Nanobody swaps at a site on sulfide dehydrogenase

A loop proline, set between a glutamine and a serine, is the landmark of this site on sulfide dehydrogenase from Gammaproteobacteria. The site mixes such polar residues with greasy isoleucines.

The target sequence is: MRMIFTLAACAGLMSGPILADELFNQGKDVFQQLAQPSCSICHTLNDAGSSGEIGPKLDDLKPTAEQVANAVTGGVGIMPAFEETLSAEQIKAVAHYVSTASRQ

The starting nanobody is: QLQLVESGGGLVQAGGSLRLSCTASGSAIMMGWFRQGPGKEREFVAVIWLSNGNTYYVDSVKGRFTISRDNAKNTLYLQMNSLKSEDTAVYYCAAVSPENPHAFYWGKGTRVTVSS

Backbone model:
Amino acid sequence: MRMIFTLAACAGLMSGPILADELFNQGKDVFQQLAQPSCSICHTLNDAGSSGEIGPKLDDLKPTAEQVANAVTGGVGIMPAFEETLSAEQIKAVAHYVSTASRQ
Amino acid sequence: QLQLVESGGGLVQAGGSLRLSCTASGSAIMMGWFRQGPGKEREFVAVIWLSNGNTYYVDSVKGRFTISRDNAKNTLYLQMNSLKSEDTAVYYCAAVSPENPHAFYWGKGTRVTVSS
């Protein structure tokens, strides 16, 4: 009596630290897509692939998350305020992203 | 597709004035001027936010250049006074649309030559 077992190998789902990176990924999305205009129009940040020349190069400035959140919330000079168009969670996310990515 | 058509470039003597125009085919949230001098990379010159009229200029043109807009004609202007040989460049109109706020749309450019 020969039993042939065909075991379908389940392709291993990647169980990674995707949740650990979620705030960073949310912040990158805000930077590139959700801010209007996108932050990339005015700012250079190498991780985002942006080369904007109007505002400071964020890779050189290396702002803290608090500095980013304050500037995004209330604006600075020509930089507009985003508090009317971004949620507090979105501002927190982009602040985390910029402070982290500028130090890579 | 937002289209931008520049005009008003030409030959002018140092110390002279020139006004550039840029007509846009649609809505913008921000418009500006960039320039590329011979053998140089393109550089920012001036920008205006259309919602509030706020302007910003590169330091080398402050007090000499004025950016403005005629909303009825959907036209951006750059008034260039006290021109210097260093201002010789192709000037590009640029705009950010509300429909695609991730990138500039660019005109083809208009040439400005400042002779000494």

All structures and binding effects here come from computation rather than measurement, and they may be mistaken. Numbering runs sequentially along each chain, without an antibody scheme.

At the start, the binder's Ile29 rests on that proline, target Pro37. Binder Phe44, Val47, Trp49 and Tyr56 together cover target Pro37, Ile54, Ile78 and Pro80, all in loops. The binder's third antigen-binding loop, CDR3, meets target Gln36 and Ser38, along with the helical residues Gln32, Gln33 and Ile41. Each candidate makes one swap in the best design so far and is compared with it.

1. Tyr56Met, at the end of CDR2, makes binding less likely, by the model. The methionine lies against target Ile54 and Ile78 just as the tyrosine does. A flexible chain replaces a flat ring, but the partners are unchanged and do not explain the loss. Tyr56 stays.

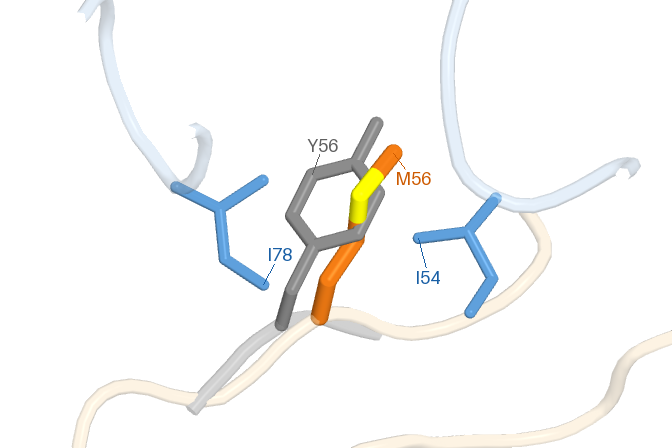
Tyr56Met beside target Ile54 and Ile78, with the old side chain in gray, the new one in orange and target residues in blue. Here and below, any dashes link polar atoms that lie close in one sampled model; the text goes by what most predictions agree on, which may be fewer bonds.

2. With Phe104Leu in CDR3, computed binding goes down. Both side chains meet target Ile41. Elsewhere, binder Phe34 gains target Ile54, while binder Ile29 and Val47 lose target Pro37 and Ile54, respectively. The larger ring may support the surrounding packing in a way leucine cannot, and Phe104 is retained.

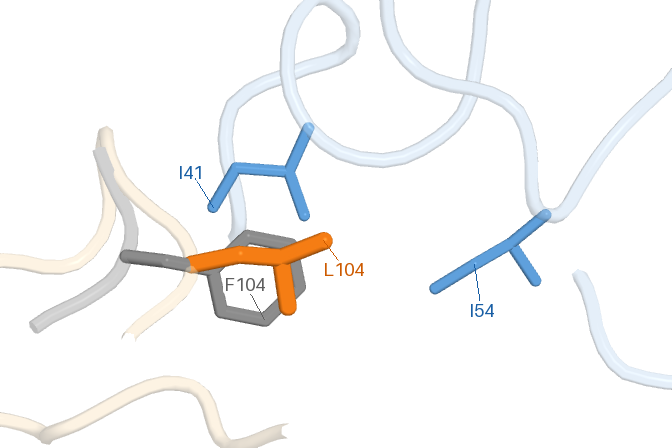
Phe104Leu with target Ile41 and Ile54.

3. His102Leu, also in CDR3, is expected to hurt badly. The histidine hydrogen-bonds to the backbone of target Gln32, and both bonds to and leans on target Gln33. With leucine, the model cannot place the binder reliably. A purely greasy side chain is plausibly a poor match for this polar stretch of helix, and the swap is dropped.

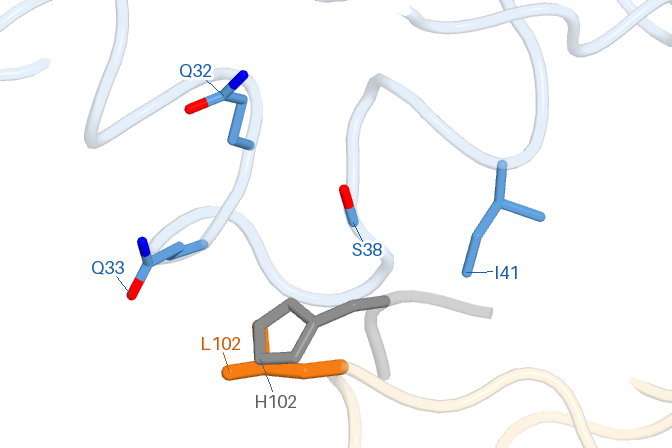
His102Leu with target Gln32, Gln33, Ser38 and Ile41.

4. Pro101Gln, one position earlier, is superior by the score. Glutamine preserves the proline's contact with target Gln36 and its backbone-to-backbone hydrogen bond with target Ser38, and adds packing against target Pro37. Binder Phe104 also picks up target Ile54. A longer side chain and a freer backbone may let CDR3 settle more snugly. Gln101 is carried forward.

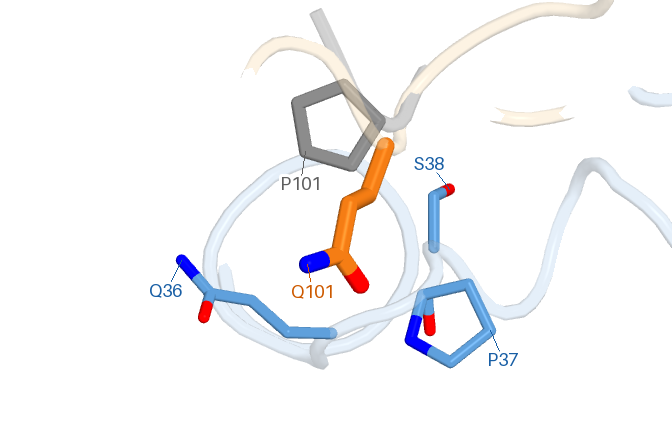
Pro101Gln with target Gln36, Pro37 and Ser38.

5. Computed binding drops sharply with Trp49Phe in CDR2. The tryptophan spans target Pro37, Ile78 and Pro80 and donates a hydrogen bond to the backbone of Ile78. The phenylalanine candidate has no dependable docked arrangement. Its ring is smaller and lacks the indole NH, so lost surface and a lost bond could both contribute. Trp49 stays.

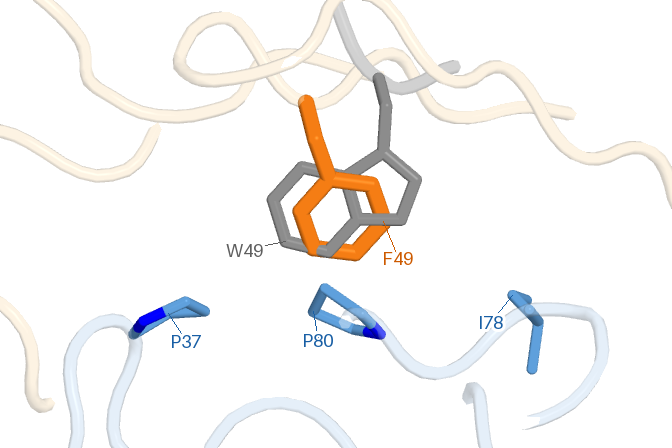
Trp49Phe with target Pro37, Ile78 and Pro80.

6. Asn54Tyr, further along the binder's CDR2, leaves computed binding about level. Either side chain only grazes target Ile78, so the added ring seems to find little to cover. Binder His102 gains a hydrogen bond to the backbone of target Gln33, with no evident benefit. The binder keeps its asparagine.

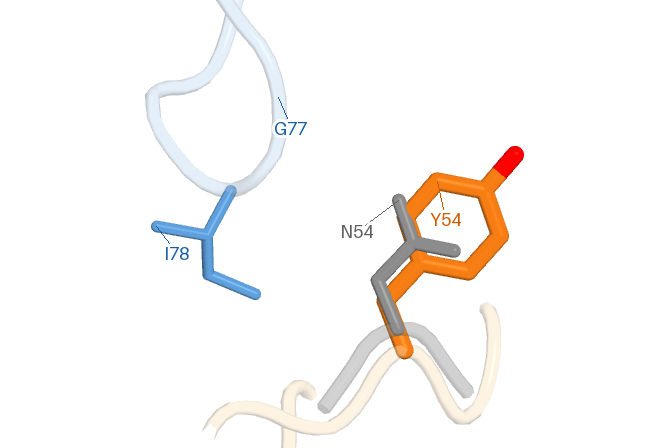
Asn54Tyr with target Gly77 and Ile78.

7. The Val47Trp candidate, altered at the base of CDR2, is far less likely to bind, by the model. Valine sits against target Ile54, whereas tryptophan reaches target Cys42 and bonds to the backbone of target Ile78, and the whole binder shifts. Binder Trp49 loses its own bond to that backbone, and binder Phe44 loses both target Ile54 and a backbone hydrogen bond to target Glu53. New contacts form, including binder Phe44 with target Ile78, but apparently cannot repay the disruption from so much bulk. Val47 remains.

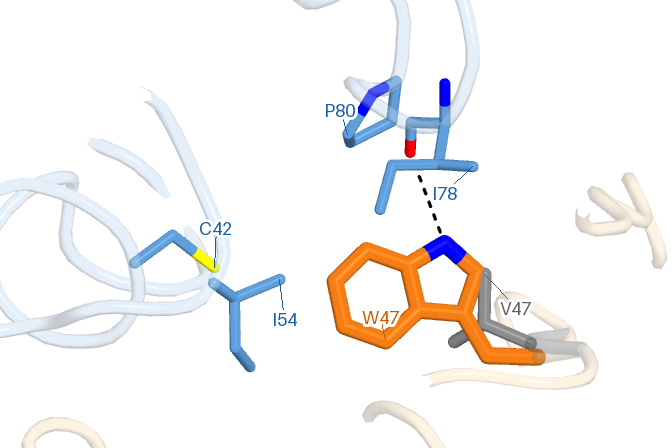
Val47Trp with target Cys42, Ile54, Ile78 and Pro80, the old binder laid onto the new pose.

8. Ala103Leu in CDR3 is inferior by the score. Alanine just brushes target Ile41, and leucine does no more despite its extra carbons. The contacts offer no clear cause for the decline, and the swap is set aside.

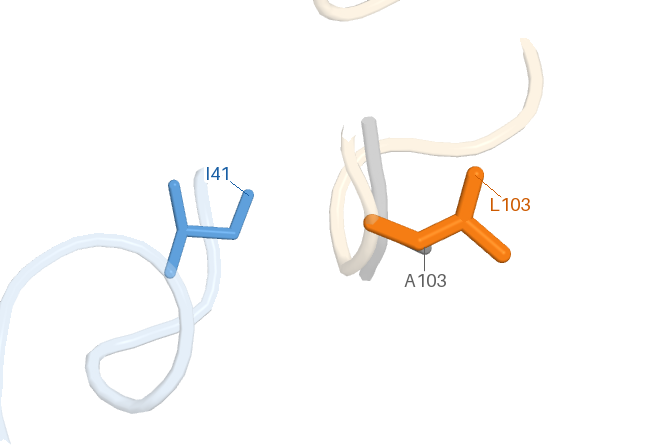
Ala103Leu with target Ile41.

9. Gln101Asn shortens the side chain by one carbon, and computed binding falls steeply. Asparagine still meets target Gln36 and Pro37 and holds the backbone bond with target Ser38. Farther off, binder Phe34 gains target Ile54, and binder Phe44 loses its backbone bond to target Glu53. The shorter amide may seat the binder differently, though the local contacts do not account for so large an effect. Gln101 stays.

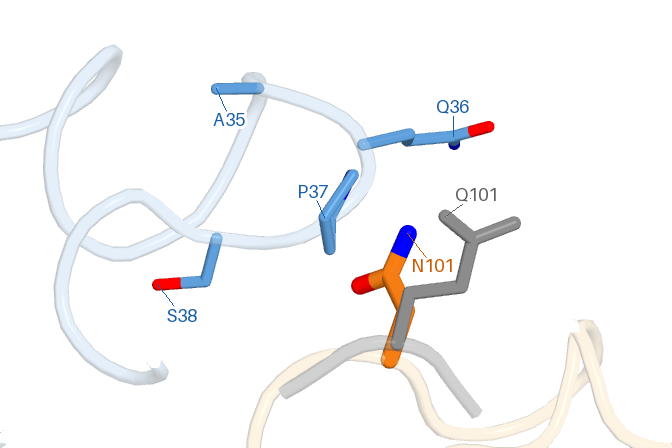
Gln101Asn with target Ala35, Gln36, Pro37 and Ser38.

10. Tyr56Trp is expected to make little difference. Tyrosine touches target Ile54 and Ile78, while tryptophan touches only Ile78. A larger aromatic ring appears to be tolerated here without adding anything, so the best design so far is unchanged.

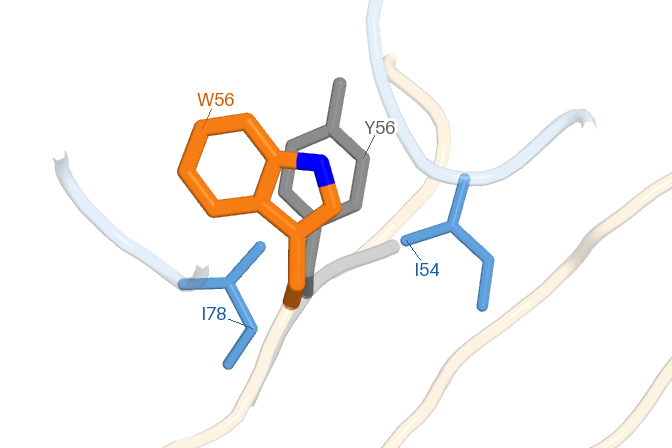
Tyr56Trp with target Ile54 and Ile78.

11. With Gln101Tyr, the nanobody is less likely to bind, by the model. Tyrosine keeps the contacts with target Gln36, Pro37 and Ser38. It adds packing against target Ala35 and hydrogen bonds to target Gln36 and the backbone of target Gln33. More contacts need not mean a better fit: the ring may cost something in strain or in displacing water from polar groups. Glutamine is retained.

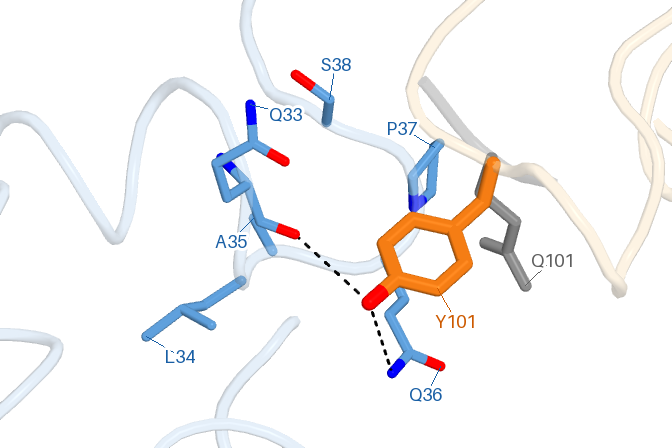
Gln101Tyr with the target stretch from Gln33 to Ser38.

12. Ala103Met comes out about even by the score. Like alanine, methionine only skims target Ile41, while binder Phe34 gains a contact with target Ile54. An unbranched chain may be easier to accommodate than the leucine tried earlier, but it brings no advantage, and Ala103 stays.

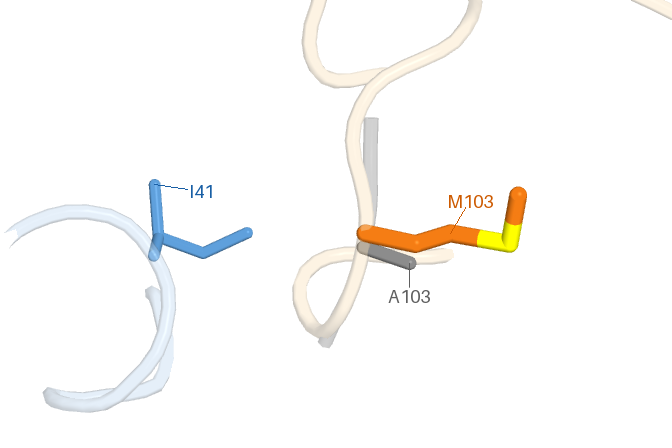
Ala103Met with target Ile41.

13. Computed binding goes up with His102Thr. In the best design so far, the histidine simply leans on target Gln33, without the hydrogen bonds it makes in the starting design. Threonine lies against target Ser38 instead. Taken with the leucine result, this suggests that a compact polar side chain suits this polar part of the site. Thr102 is carried forward alongside Gln101.

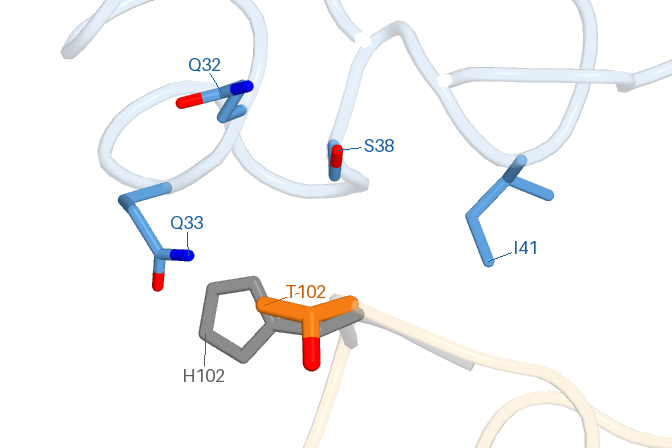
His102Thr with target Gln32, Gln33, Ser38 and Ile41.

14. Ala28Thr, in CDR1, is expected neither to help nor to hurt. Neither residue makes a lasting contact with the target, so the added hydroxyl and methyl groups presumably have nothing to engage. The swap is not kept.

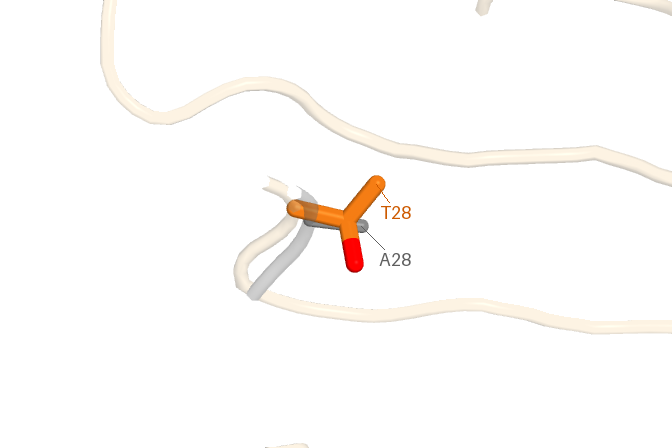
Ala28Thr, with no target residue near enough to be drawn.

15. Gln101Asn, now with Thr102 next door, is far inferior by the score. The contacts with target Gln36, Pro37 and Ser38 again survive, while binder Phe44 loses both its backbone bond and its packing with target Glu53. Seeing that distant bond vanish twice supports the idea that position 101 influences how the whole binder sits, without proving it. Gln101 remains.

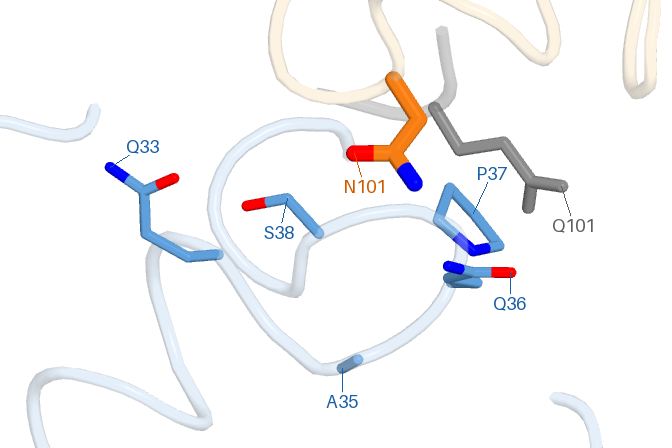
Gln101Asn with target Gln33, Ala35, Gln36, Pro37 and Ser38.

16. Tyr56Gly removes the side chain altogether, and the candidate is about as likely to bind as before, by the model. Packing against target Ile54 and Ile78 dwindles to a faint touch on Ile78. The ring therefore seems to contribute little overall, and its absence is unlikely to explain the earlier methionine result. With nothing gained, Tyr56 stays.

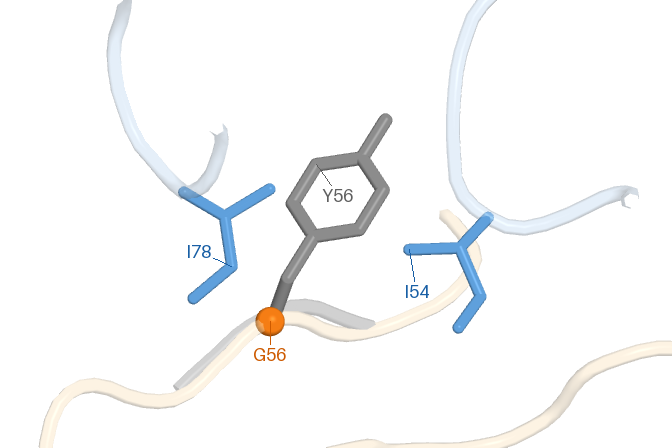
Tyr56Gly with target Ile54 and Ile78.

17. Met30Leu, in CDR1, is expected to help. Methionine rests on target Ile54, whereas leucine gives that up and only grazes target Ile41. Meanwhile, binder Thr102 gains packing against target Gln33. Since the swapped residue itself touches less, the benefit may be indirect, perhaps through a less flexible side chain supporting CDR3. Leu30 is carried forward.

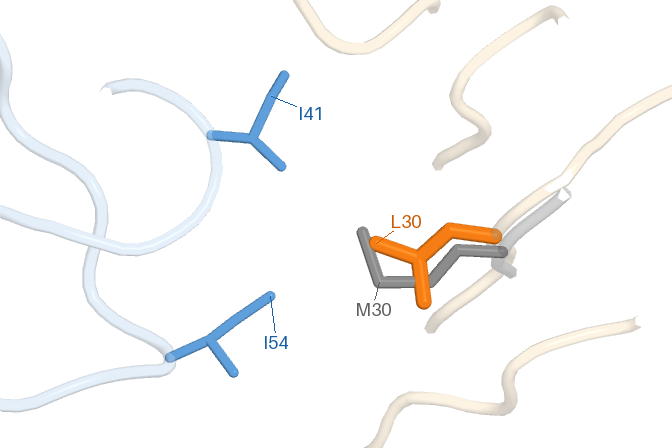
Met30Leu with target Ile41 and Ile54.

18. Gln101Pro restores the starting residue, and computed binding goes down. Proline holds on to target Gln36 and the backbone bond with target Ser38 but loses target Pro37. This mirrors the fourth candidate, so the modelled preference for glutamine persists with Leu30 and Thr102 present. The reversal is discarded.

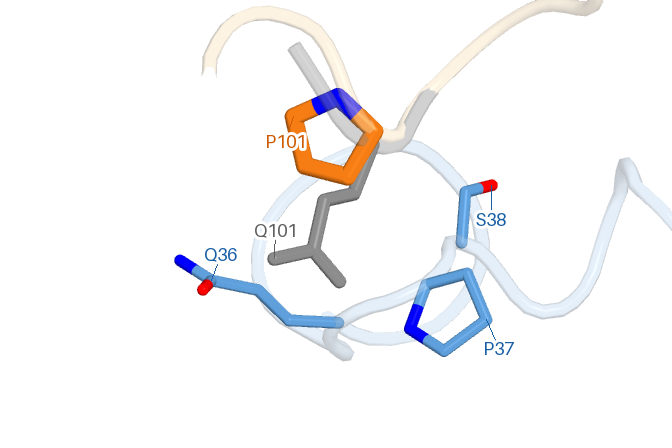
Gln101Pro with target Gln36, Pro37 and Ser38.

19. Trp49Phe, made this time alongside Leu30, Gln101 and Thr102, leaves the nanobody much less likely to bind, by the model. Phenylalanine still touches target Ile78, but loses target Pro37 and Pro80 and the hydrogen bond to the Ile78 backbone. The gains elsewhere apparently cannot replace the indole, although this swap does not separate its size from its bonding. Trp49 is kept.

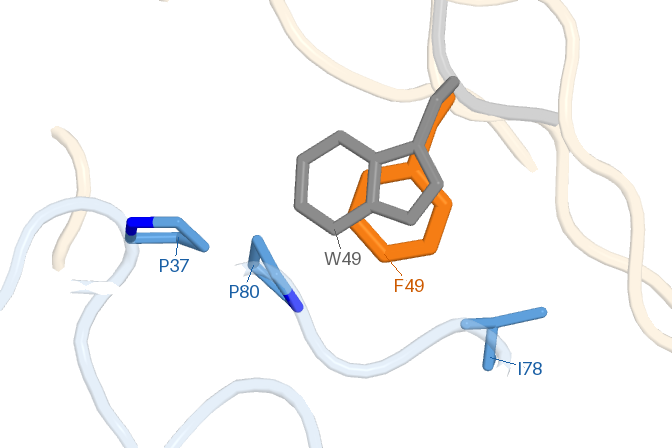
Trp49Phe beside target Pro37, Ile78 and Pro80.

The best design overall carries Met30Leu, Pro101Gln and His102Thr. It is far superior to the start by the score, and its interface is predicted with confidence.

Its sequence is: QLQLVESGGGLVQAGGSLRLSCTASGSAILMGWFRQGPGKEREFVAVIWLSNGNTYYVDSVKGRFTISRDNAKNTLYLQMNSLKSEDTAVYYCAAVSPENQTAFYWGKGTRVTVSS

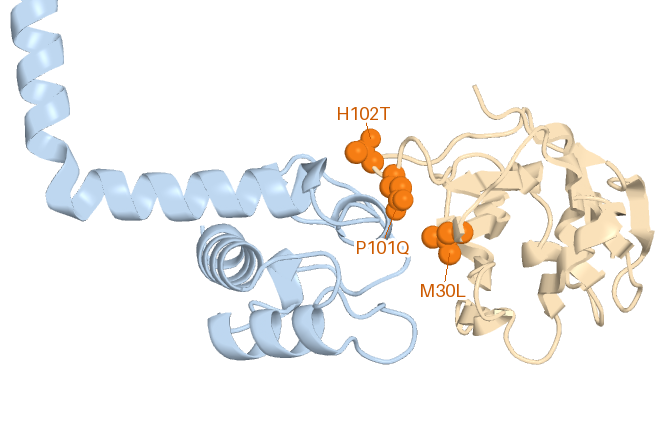
The whole final complex, with the target in pale blue, the binder in pale orange and the side chains that differ from the start as orange spheres.

So what does this target want? The predictions favor hydrophobic cover for its isoleucines and prolines, pinned by hydrogen bonds involving the backbone. Binder position 49 calls for tryptophan, which spans target Pro37, Ile78 and Pro80 and bonds to the Ile78 backbone. Target Ile54 is surrounded by binder Phe34, Phe44, Val47, Tyr56 and Phe104, with Phe44 also making a backbone bond to target Glu53. Binder Val96 and Phe104 cover target Ile41. Among the hydrophobic choices tested, the model prefers a small valine at binder position 47, an aromatic ring at 104 and leucine over methionine at 30.

On the polar side, the predictions favor glutamine at binder position 101, lying along target Gln36 and Pro37 with its backbone bonded to target Ser38. Beside it, they favor a compact polar threonine at 102, against target Gln33 and Ser38.

The binder swaps most worth avoiding, by the model, are phenylalanine at 49, tryptophan at 47, asparagine at 101 and leucine at 102. Proline or tyrosine at 101, leucine at 103 or 104 and methionine at 56 are also expected to hurt. Nothing tried at binder positions 28, 54, 56 or 103 raises computed binding, and extra contacts alone are a poor guide to which swap the predictions will favor.